# Substitutions in a minibinder against a Herbaspirillum gamma-glutamylcyclotransferase family protein

The target is a gamma-glutamylcyclotransferase family protein from Herbaspirillum.

Target sequence: MPKVFVYGSLKRGQSNAFMMEGAQFVAPARSVQCWRLVALPHYPALVREEGPCRITGEVWEVPETMMAELDRFEEVPVLYTRQEIEVELEGQEGRTADRLLMAHAYFMPTVLAAAGRELREGRWPA

Starting binder sequence: MELEEFEERLLALARDGLEANVDLKEFFSPAQGLAKEAAAPHETRLARTEPGSDANRDAANKIVMAKGIKMKVTADYVVEYRRRQRERAQQ

Modelled complex:
């Protein structure tokens, strides 16, 4: 079952959390790599650029059929593209290696994200 | 279409949807279609303009703004739809 790392409006308690109905919440998580995160009006975007810190988010198990719905919601491939990144589950006991997994994440092309305000602590909302 | 027209049409779609009790995912589908229609001319301009030019940046900004409008109206729809469902369940 695909795993998705969500860092924005799809997170629990955020405006579009309803889109995750039918998926299974796994854990809070952070990206392993440091990425650039920006705030746009009403939503954030990850950019495929090195950033100042790891990104805070959540991992969900998502049925394969729901992946197509999420891609439509994120307007793949024009607005966002989806790729797998390594993430570390938080709030779990055990060795670091046991908390690492690959999850799909949505990235915005740099040209579209250029107007965004950088979130230097890797968390949205800030 | 112009972003102002897009917002007006999206708000009308939301009002009609709430009156007809259209569920969240069924509202999202036509809302996404309108958003894609609003973004399309700017996607074309983005592809045909010099990267980094004023025209290129304006096209990019319009695409991002269309998404923001969709996100705001969708979020408002979710809140109001759920409020109405709770009210119906208590009757």
């Amino acid at each position: 079952m695909p795993k998705v790392f969500v860092y924005g409006s799809l997170k629990r308690g955020q405006s579009n959390a309803f889109m995750m109905e039918g998926a299974q919440f796994v854990a809070p998580a952070r990206s392993v790599q440091c990425w650039r995160l920006v705030a746009l009006p009403h939503y954030p975007a990850l950019v495929r650029e090195e950033g100042p810190c790891r990104i805070t988010g959540e991992v969900w198990e998502v049925p394969e059929t729901m992946m197509a719905e999420l891609d439509r919601f994120e307007e793949v491939p024009v607005l966002y593209t989806r790729q797998e990144i390594e993430v570390e589950l938080e709030g779990q006991e055990g060795r670091t290696a046991d908390r690492l997994l690959m999850a799909h994440a949505y990235f915005m092309p740099t040209v579209l994200a250029a107007a965004g305000r950088e979130l230097r602590e890797g968390r949205w909302p800030a | 279409m112009e972003l102002e027209e897009f917002e007006e049409r999206l708000l009308a779609l939301a009002r009609d949807g709430l009156e007809a009790n259209v569920d969240l995912k069924e509202f999202f589908s036509p809302a996404q279609g309108l958003a894609k229609e609003a973004a399309a001319p700017h996607e074309t301009r983005l592809a045909r303009t010099e990267p980094g030019s004023d025209a290129n940046r304006d096209a990019a900004n319009k695409i991002v703004m269309a998404k923001g409008i969709k996100m705001k109206v969708t979020a408002d729809y979710v809140v109001e739809y759920r409020r109405r469902q709770r009210e119906r369940a208590q009757q």

Every structure and binding outcome here is a computed prediction, with no experimental measurement behind it.

## Step 1: K67L+K72N

For K67L+K72N, predicted binding points sharply downward from the starting design, our first parent. Leu67, in the binder's third helix, still rests against target Tyr43 and Leu79 but loses lysine's salt bridge to target Glu74. Binder Asn72 only grazes target His42, where Lys72 packs. Either loss could matter, and this pair cannot separate them. The parent stays.

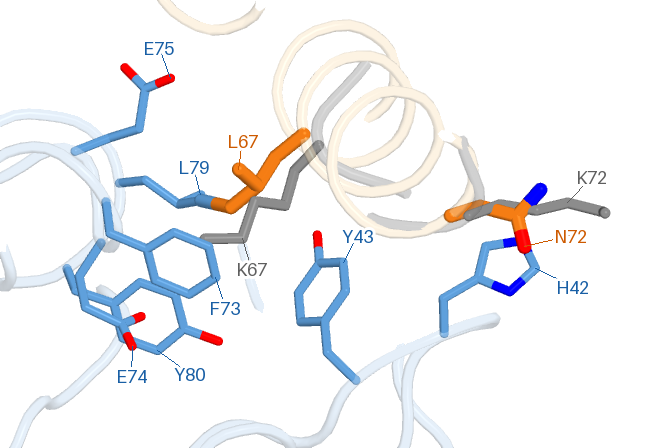
K67L+K72N near target His42, Tyr43, Glu74 and Leu79, with old side chains gray, new ones orange and target residues blue. In every panel, a dashed line is a polar contact in that particular model; the text follows the consensus of the predictions, so the two can differ.

## Step 2: A35R+V64F

When you put A35R+V64F into the binder, predicted affinity falls steeply. In the parent, Ala35 hardly reaches target Glu75, while Val64 sits against target Leu40 and Leu112 and makes a backbone hydrogen bond to target Tyr43. The variant cannot be placed reliably on the target. Crowding by phenylalanine is plausible, but the arginine may contribute too. Neither is kept.

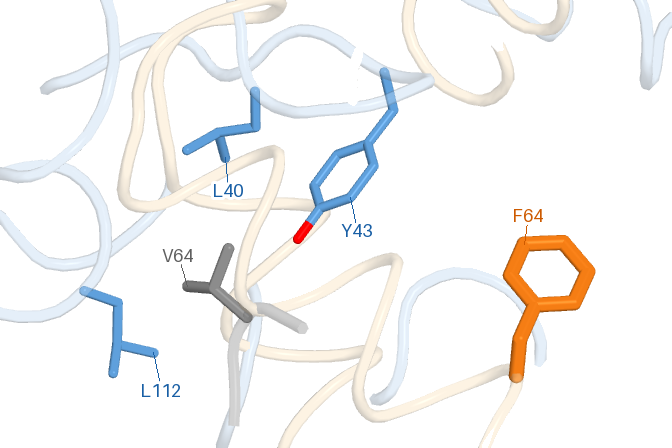
V64F, laid onto the parent's pose, beside target Leu40, Tyr43 and Leu112.

## Step 3: V64L+G68L

With the parent as the baseline, V64L+G68L greatly lowers predicted affinity and is dropped. Binder Gly68, a helical turn from Val64, lightly brushes target Pro41, His42 and Tyr43. No dependable bound structure emerges for the variant. Both substitutions add bulk to the same face of the helix, so they may keep it from settling against the target.

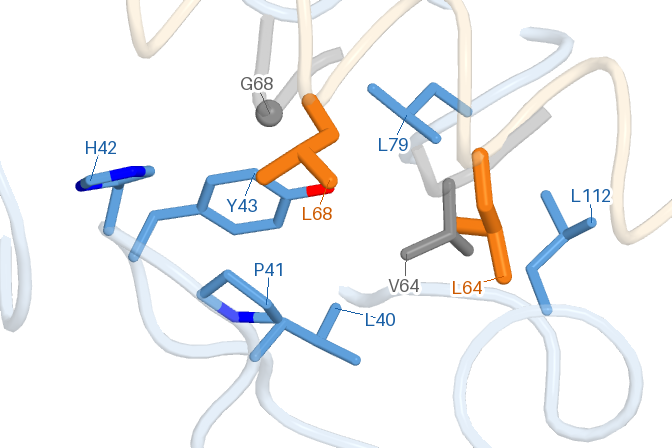
V64L+G68L among target Leu40, Pro41, His42, Tyr43 and Leu112.

## Step 4: M71R

For M71R, the direction of predicted binding is downward. Binder Met71 lies against target Asn16, Tyr43 and Phe73. Arginine keeps the aromatic contacts, leaves Asn16, and adds a hydrogen bond to target Ser9 and a salt bridge to target Glu74. Binder Ala75 also meets target Ser15. The new bonds may not repay the cost of drawing a charged group out of water into this aromatic patch. Methionine stays.

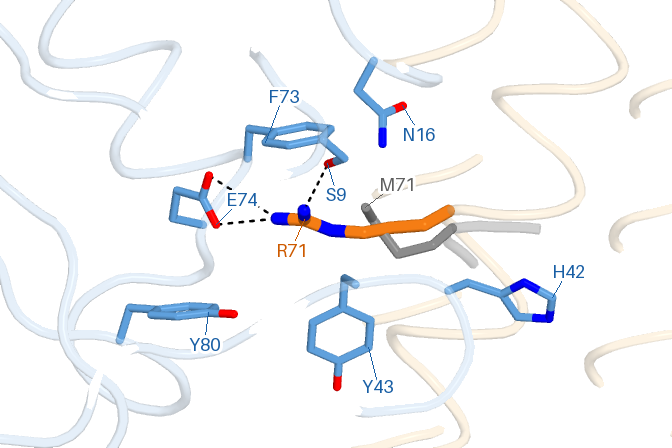
M71R with target Ser9, Asn16, Tyr43, Phe73 and Glu74.

## Step 5: R57V

When you put R57V into the binder, predicted affinity roughly holds. Neither arginine nor valine at this third-helix position makes a lasting contact with the target, which probably explains why changing both size and charge matters so little. The parent is unchanged.

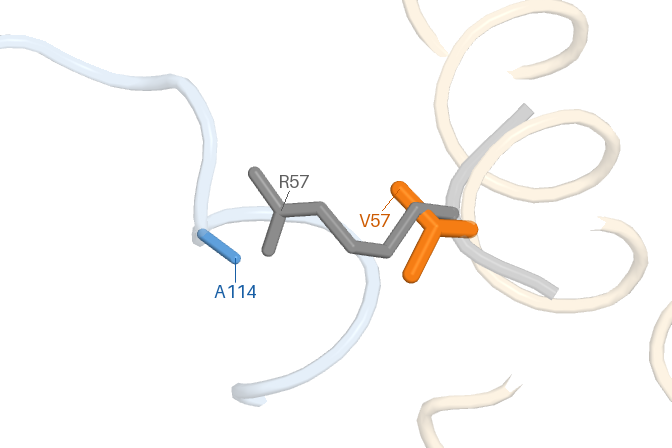
R57V shown with target Ala114.

## Step 6: V64F+V78I

Against the parent, V64F+V78I lowers predicted affinity by a wide margin. The binder's Val78 normally touches target Phe18, and its Val64 touches target Leu40 and Leu112, but the variant's placement is too uncertain to read new contacts. Sharing V64F with step 2 makes phenylalanine the likelier cause, although neither step isolates it. The pair is set aside.

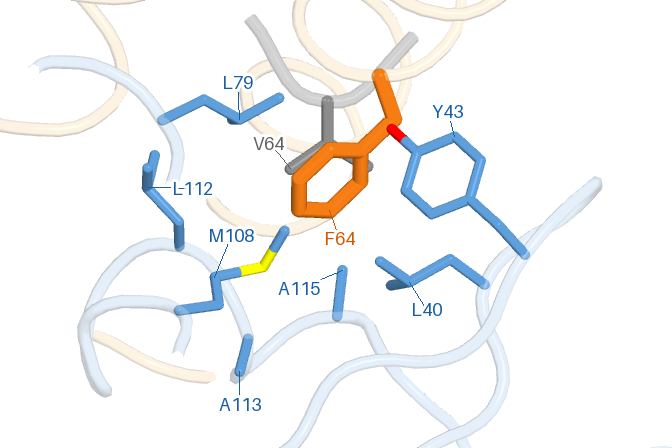
V64F with target Leu40, Tyr43, Leu79 and Leu112.

## Step 7: A60W

For A60W, predicted binding moves in neither direction. Binder Ala60 contacts target Val111 and Leu112; tryptophan keeps Leu112 and trades Val111 for target Val78 and Pro109. Binder Ile63 also gains contact with target Leu79, and binder Lys67 with target Glu75. There seems to be room for a large ring, but the extra contact brings no clear benefit, and alanine stays.

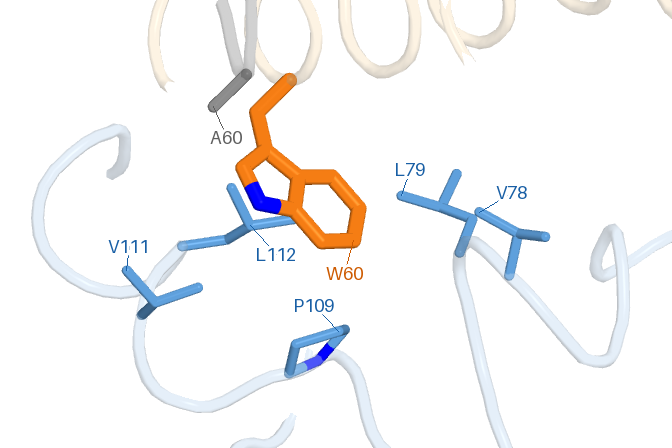
A60W beside target Val78, Pro109, Val111 and Leu112.

## Step 8: A60R

When you put A60R into the binder, predicted affinity stays about level. Arginine preserves the contacts with target Val111 and Leu112 and extends to target Ala114 and Ala115. With alanine, tryptophan and arginine faring alike, binder position 60 looks like a permissive edge of the interface. The parent keeps Ala60.

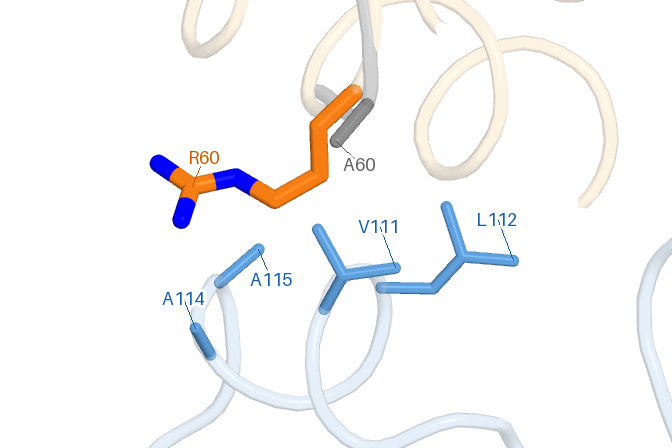
A60R beside target Val111, Leu112, Ala114 and Ala115.

## Step 9: K67L

With the parent as the baseline, K67L alone lowers predicted affinity. Leucine touches target Glu75 and Leu79 but gives up the Tyr43 contact and the Glu74 salt bridge. Binder Lys70 gains packing against target Glu75, while binder Leu24 and Phe28 lose target Phe18 and Phe73, respectively. This acidic target segment appears to prefer a positive partner, and leucine is not kept. The larger drop in step 1 suggests that K72N adds its own cost there.

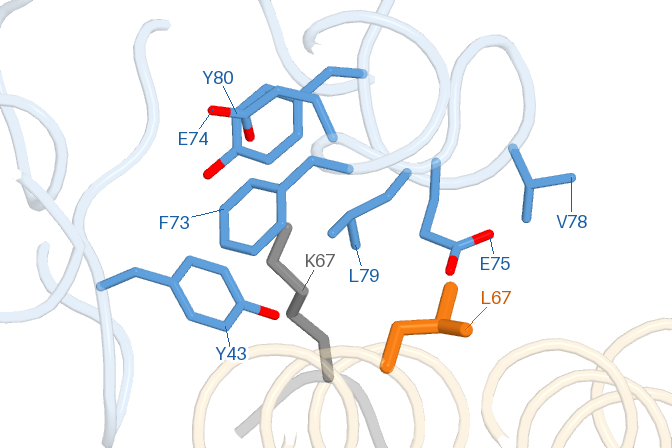
K67L with target Tyr43, Glu74, Glu75 and Leu79.

## Step 10: K67R

For K67R, the direction of predicted binding is upward. On the target, arginine retains lysine's contacts with Tyr43, Leu79 and Glu74, and adds packing against Tyr80, a hydrogen bond to the Phe73 backbone and a salt bridge to Glu75. Its broad guanidinium group can engage several acceptors at once, which probably suits this acidic segment better than lysine's amine. This variant becomes the parent.

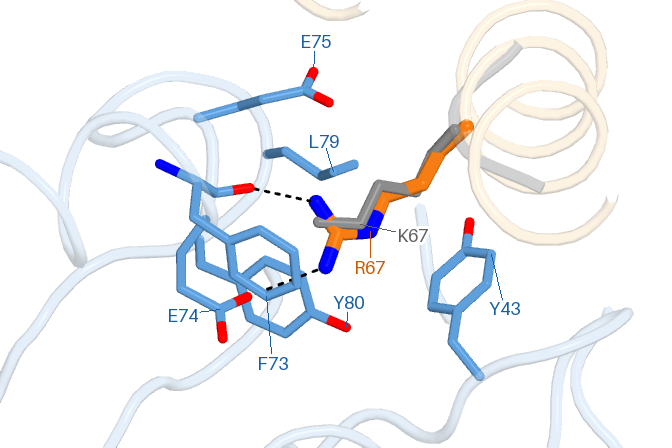
K67R among target Tyr43, Phe73, Glu74, Glu75, Leu79 and Tyr80.

## Step 11: M71Y

When you put M71Y into the binder, predicted affinity falls sharply. Like methionine, tyrosine contacts target Tyr43 and Phe73, and it adds a hydrogen bond to target Glu74, while binder Thr74 picks up target Phe18. However, binder Arg67 loses its bonds to the target's Phe73 backbone and Glu75. The rigid ring may disturb a neighboring network that flexible methionine accommodates. Met71 remains.

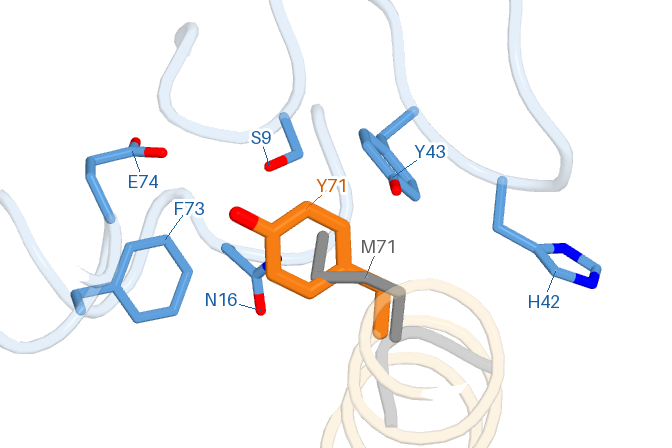
M71Y with target Tyr43, Phe73 and Glu74.

## Step 12: E43I+R82E

Relative to the parent, E43I+R82E raises predicted affinity. In the binder's second helix, Ile43 meets target Val78 just as Glu43 does, but offers it a nonpolar partner. Binder Arg82 only skims target Phe18 and Glu21 in this parent, and Glu82 makes no persistent contact. The hydrophobic match is an appealing explanation, though neither substitution is tested alone. Both join K67R in the new parent.

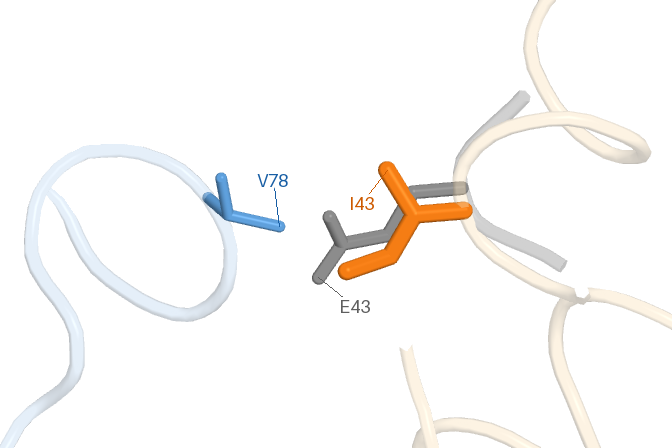
E43I beside target Val78.

## Step 13: R67H

For R67H, predicted binding heads downward. Histidine still contacts target Tyr43 and Leu79 and hydrogen-bonds to target Glu75, but arginine's salt bridges, backbone hydrogen bond and contact with target Tyr80 disappear. Other contacts shift: binder Lys70 now bonds to the target's Phe73 backbone, while binder Gln32 leaves target Glu75. Shorter and mostly neutral, histidine probably lacks the reach and charge needed here. Arg67 stays.

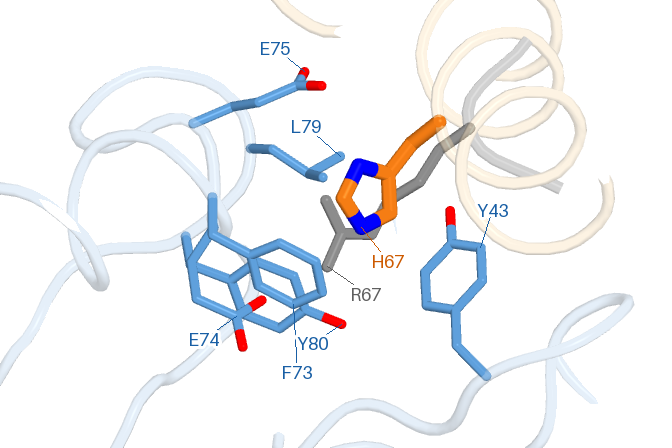
R67H with target Tyr43, Phe73, Glu74, Glu75 and Leu79.

## Step 14: I43V

When you put I43V into the binder, predicted affinity is about unchanged. Valine lies against target Val78 as isoleucine does, suggesting that either branched, nonpolar side chain is enough for this contact. The parent keeps Ile43.

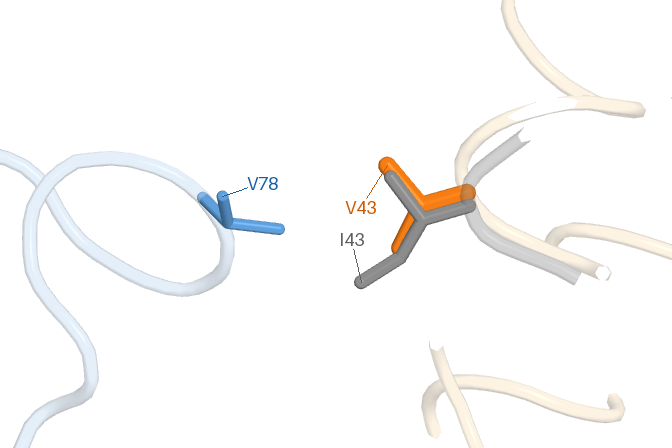
I43V beside target Val78.

## Step 15: K36H

Compared with the parent, K36H keeps predicted affinity near baseline. Binder Lys36, on the second helix, has only a glancing contact with target Glu75, and histidine finds no stable partner. Binder Gln32 also stops packing against Glu75, apparently at little cost. The substitution is not carried forward.

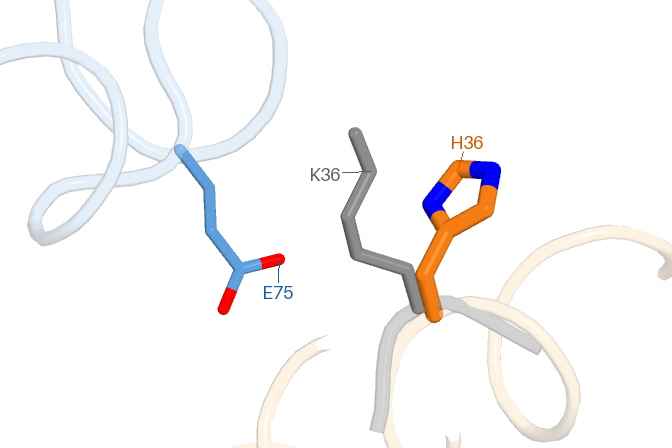
K36H shown with target Glu75.

## Step 16: K70L

For K70L, predicted binding points upward. Binder Lys70 scarcely reaches target Phe73 and Glu75 in this parent, and leucine has no regular target contact. The gains appear elsewhere: binder Gln32 hydrogen-bonds to target Glu75, binder Lys36 leans on that same glutamate, and binder Met71 meets target His42. Leucine may steady the helix or let its neighbors settle, but its own contacts do not explain the result. K70L enters the parent.

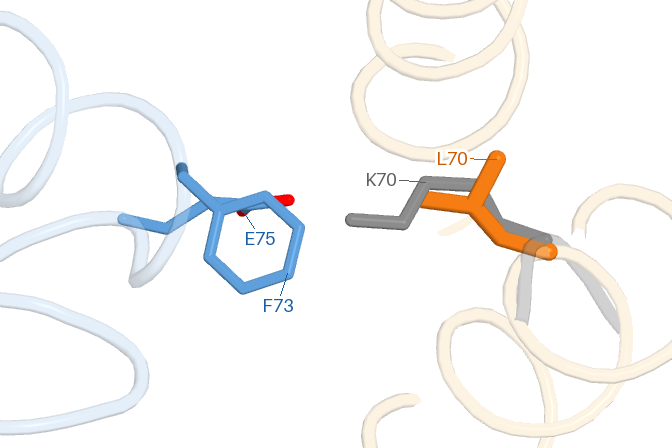
K70L shown with target Phe73 and Glu75.

## Step 17: V64K

When you put V64K into the binder, predicted affinity drops steeply. The variant has no trustworthy bound arrangement, so we must reason from the parent, where Val64 nestles against target Leu40 and Leu112. A long, charged side chain probably fits this nonpolar spot poorly. Here position 64 changes alone, supporting the sensitivity suspected in steps 2, 3 and 6. Valine stays.

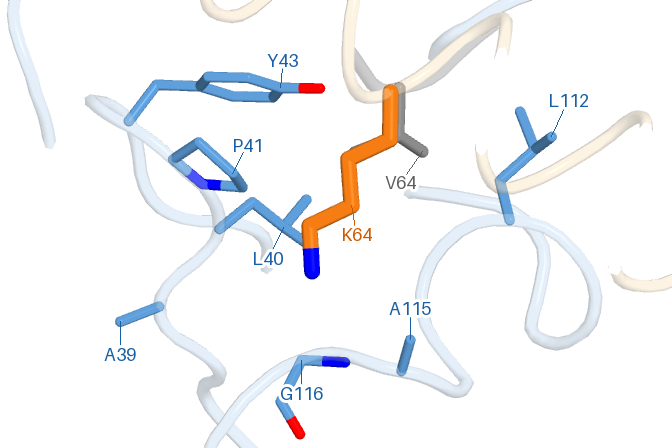
V64K, laid onto the parent's pose, among target Leu40, Tyr43 and Leu112.

## Step 18: R67M+V78I

With the parent as the baseline, R67M+V78I greatly lowers predicted affinity. Methionine contacts target Tyr43, Pro77 and Val78 but makes none of arginine's polar bonds. Binder Ile78 keeps target Phe18 and adds target Ser15. Among other shifts, binder Gln32 and Lys36 move from target Glu75 to Val76. Losing the charge at position 67 is the likely cause, given steps 9 and 13, but V78I may share the cost. Neither is kept.

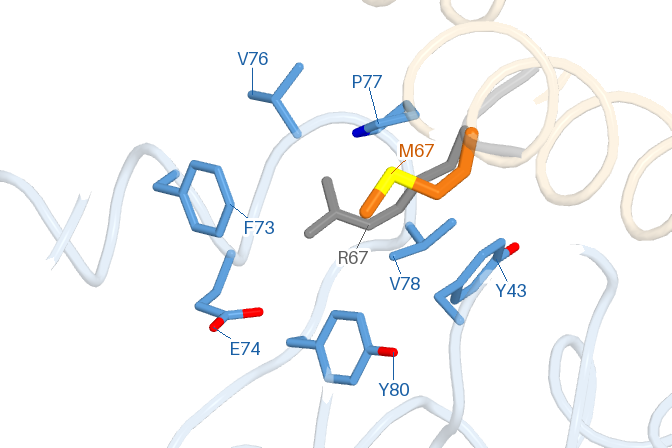
R67M with target Tyr43, Glu74, Val76, Pro77 and Val78.

## The final design: E43I+K67R+K70L+R82E

The best design in the series is the parent formed in step 16. It is predicted to bind far better than the start, and its interface is modelled with confidence.

Final binder sequence: MELEEFEERLLALARDGLEANVDLKEFFSPAQGLAKEAAAPHITRLARTEPGSDANRDAANKIVMARGILMKVTADYVVEYERRQRERAQQ

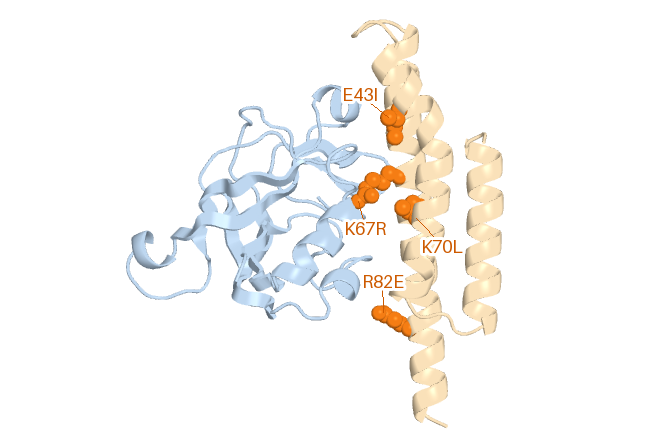
The whole final complex, with the target pale blue, the binder pale orange and the side chains that differ from the start as orange spheres.

## What this target wants from a binder

The predictions favor an interface built around binder positions 64, 67 and 71 on the third helix. Position 64 suits a compact, nonpolar valine against target Leu40 and Leu112. Position 67 calls for a long, positive side chain, preferably arginine, to engage target Glu74, Glu75 and the Phe73 backbone. Position 71 suits flexible methionine against target Tyr43 and Phe73.

Around this core, they favor isoleucine or valine at binder position 43, both assessed only alongside Glu82, and leucine over lysine at 70. Binder Lys72, against target His42, seems worth keeping. Binder Leu24, Lys25, Phe28, Thr74 and Val78 cover target Phe18, although no step isolates their contributions. Binder positions 36, 57 and 60 tolerate the substitutions tried.

The predictions argue against bulk or charge at binder position 64, enlarging 64 and 68 together, removing the positive charge at 67, and placing arginine or tyrosine at 71, even when the replacement offers a new hydrogen bond.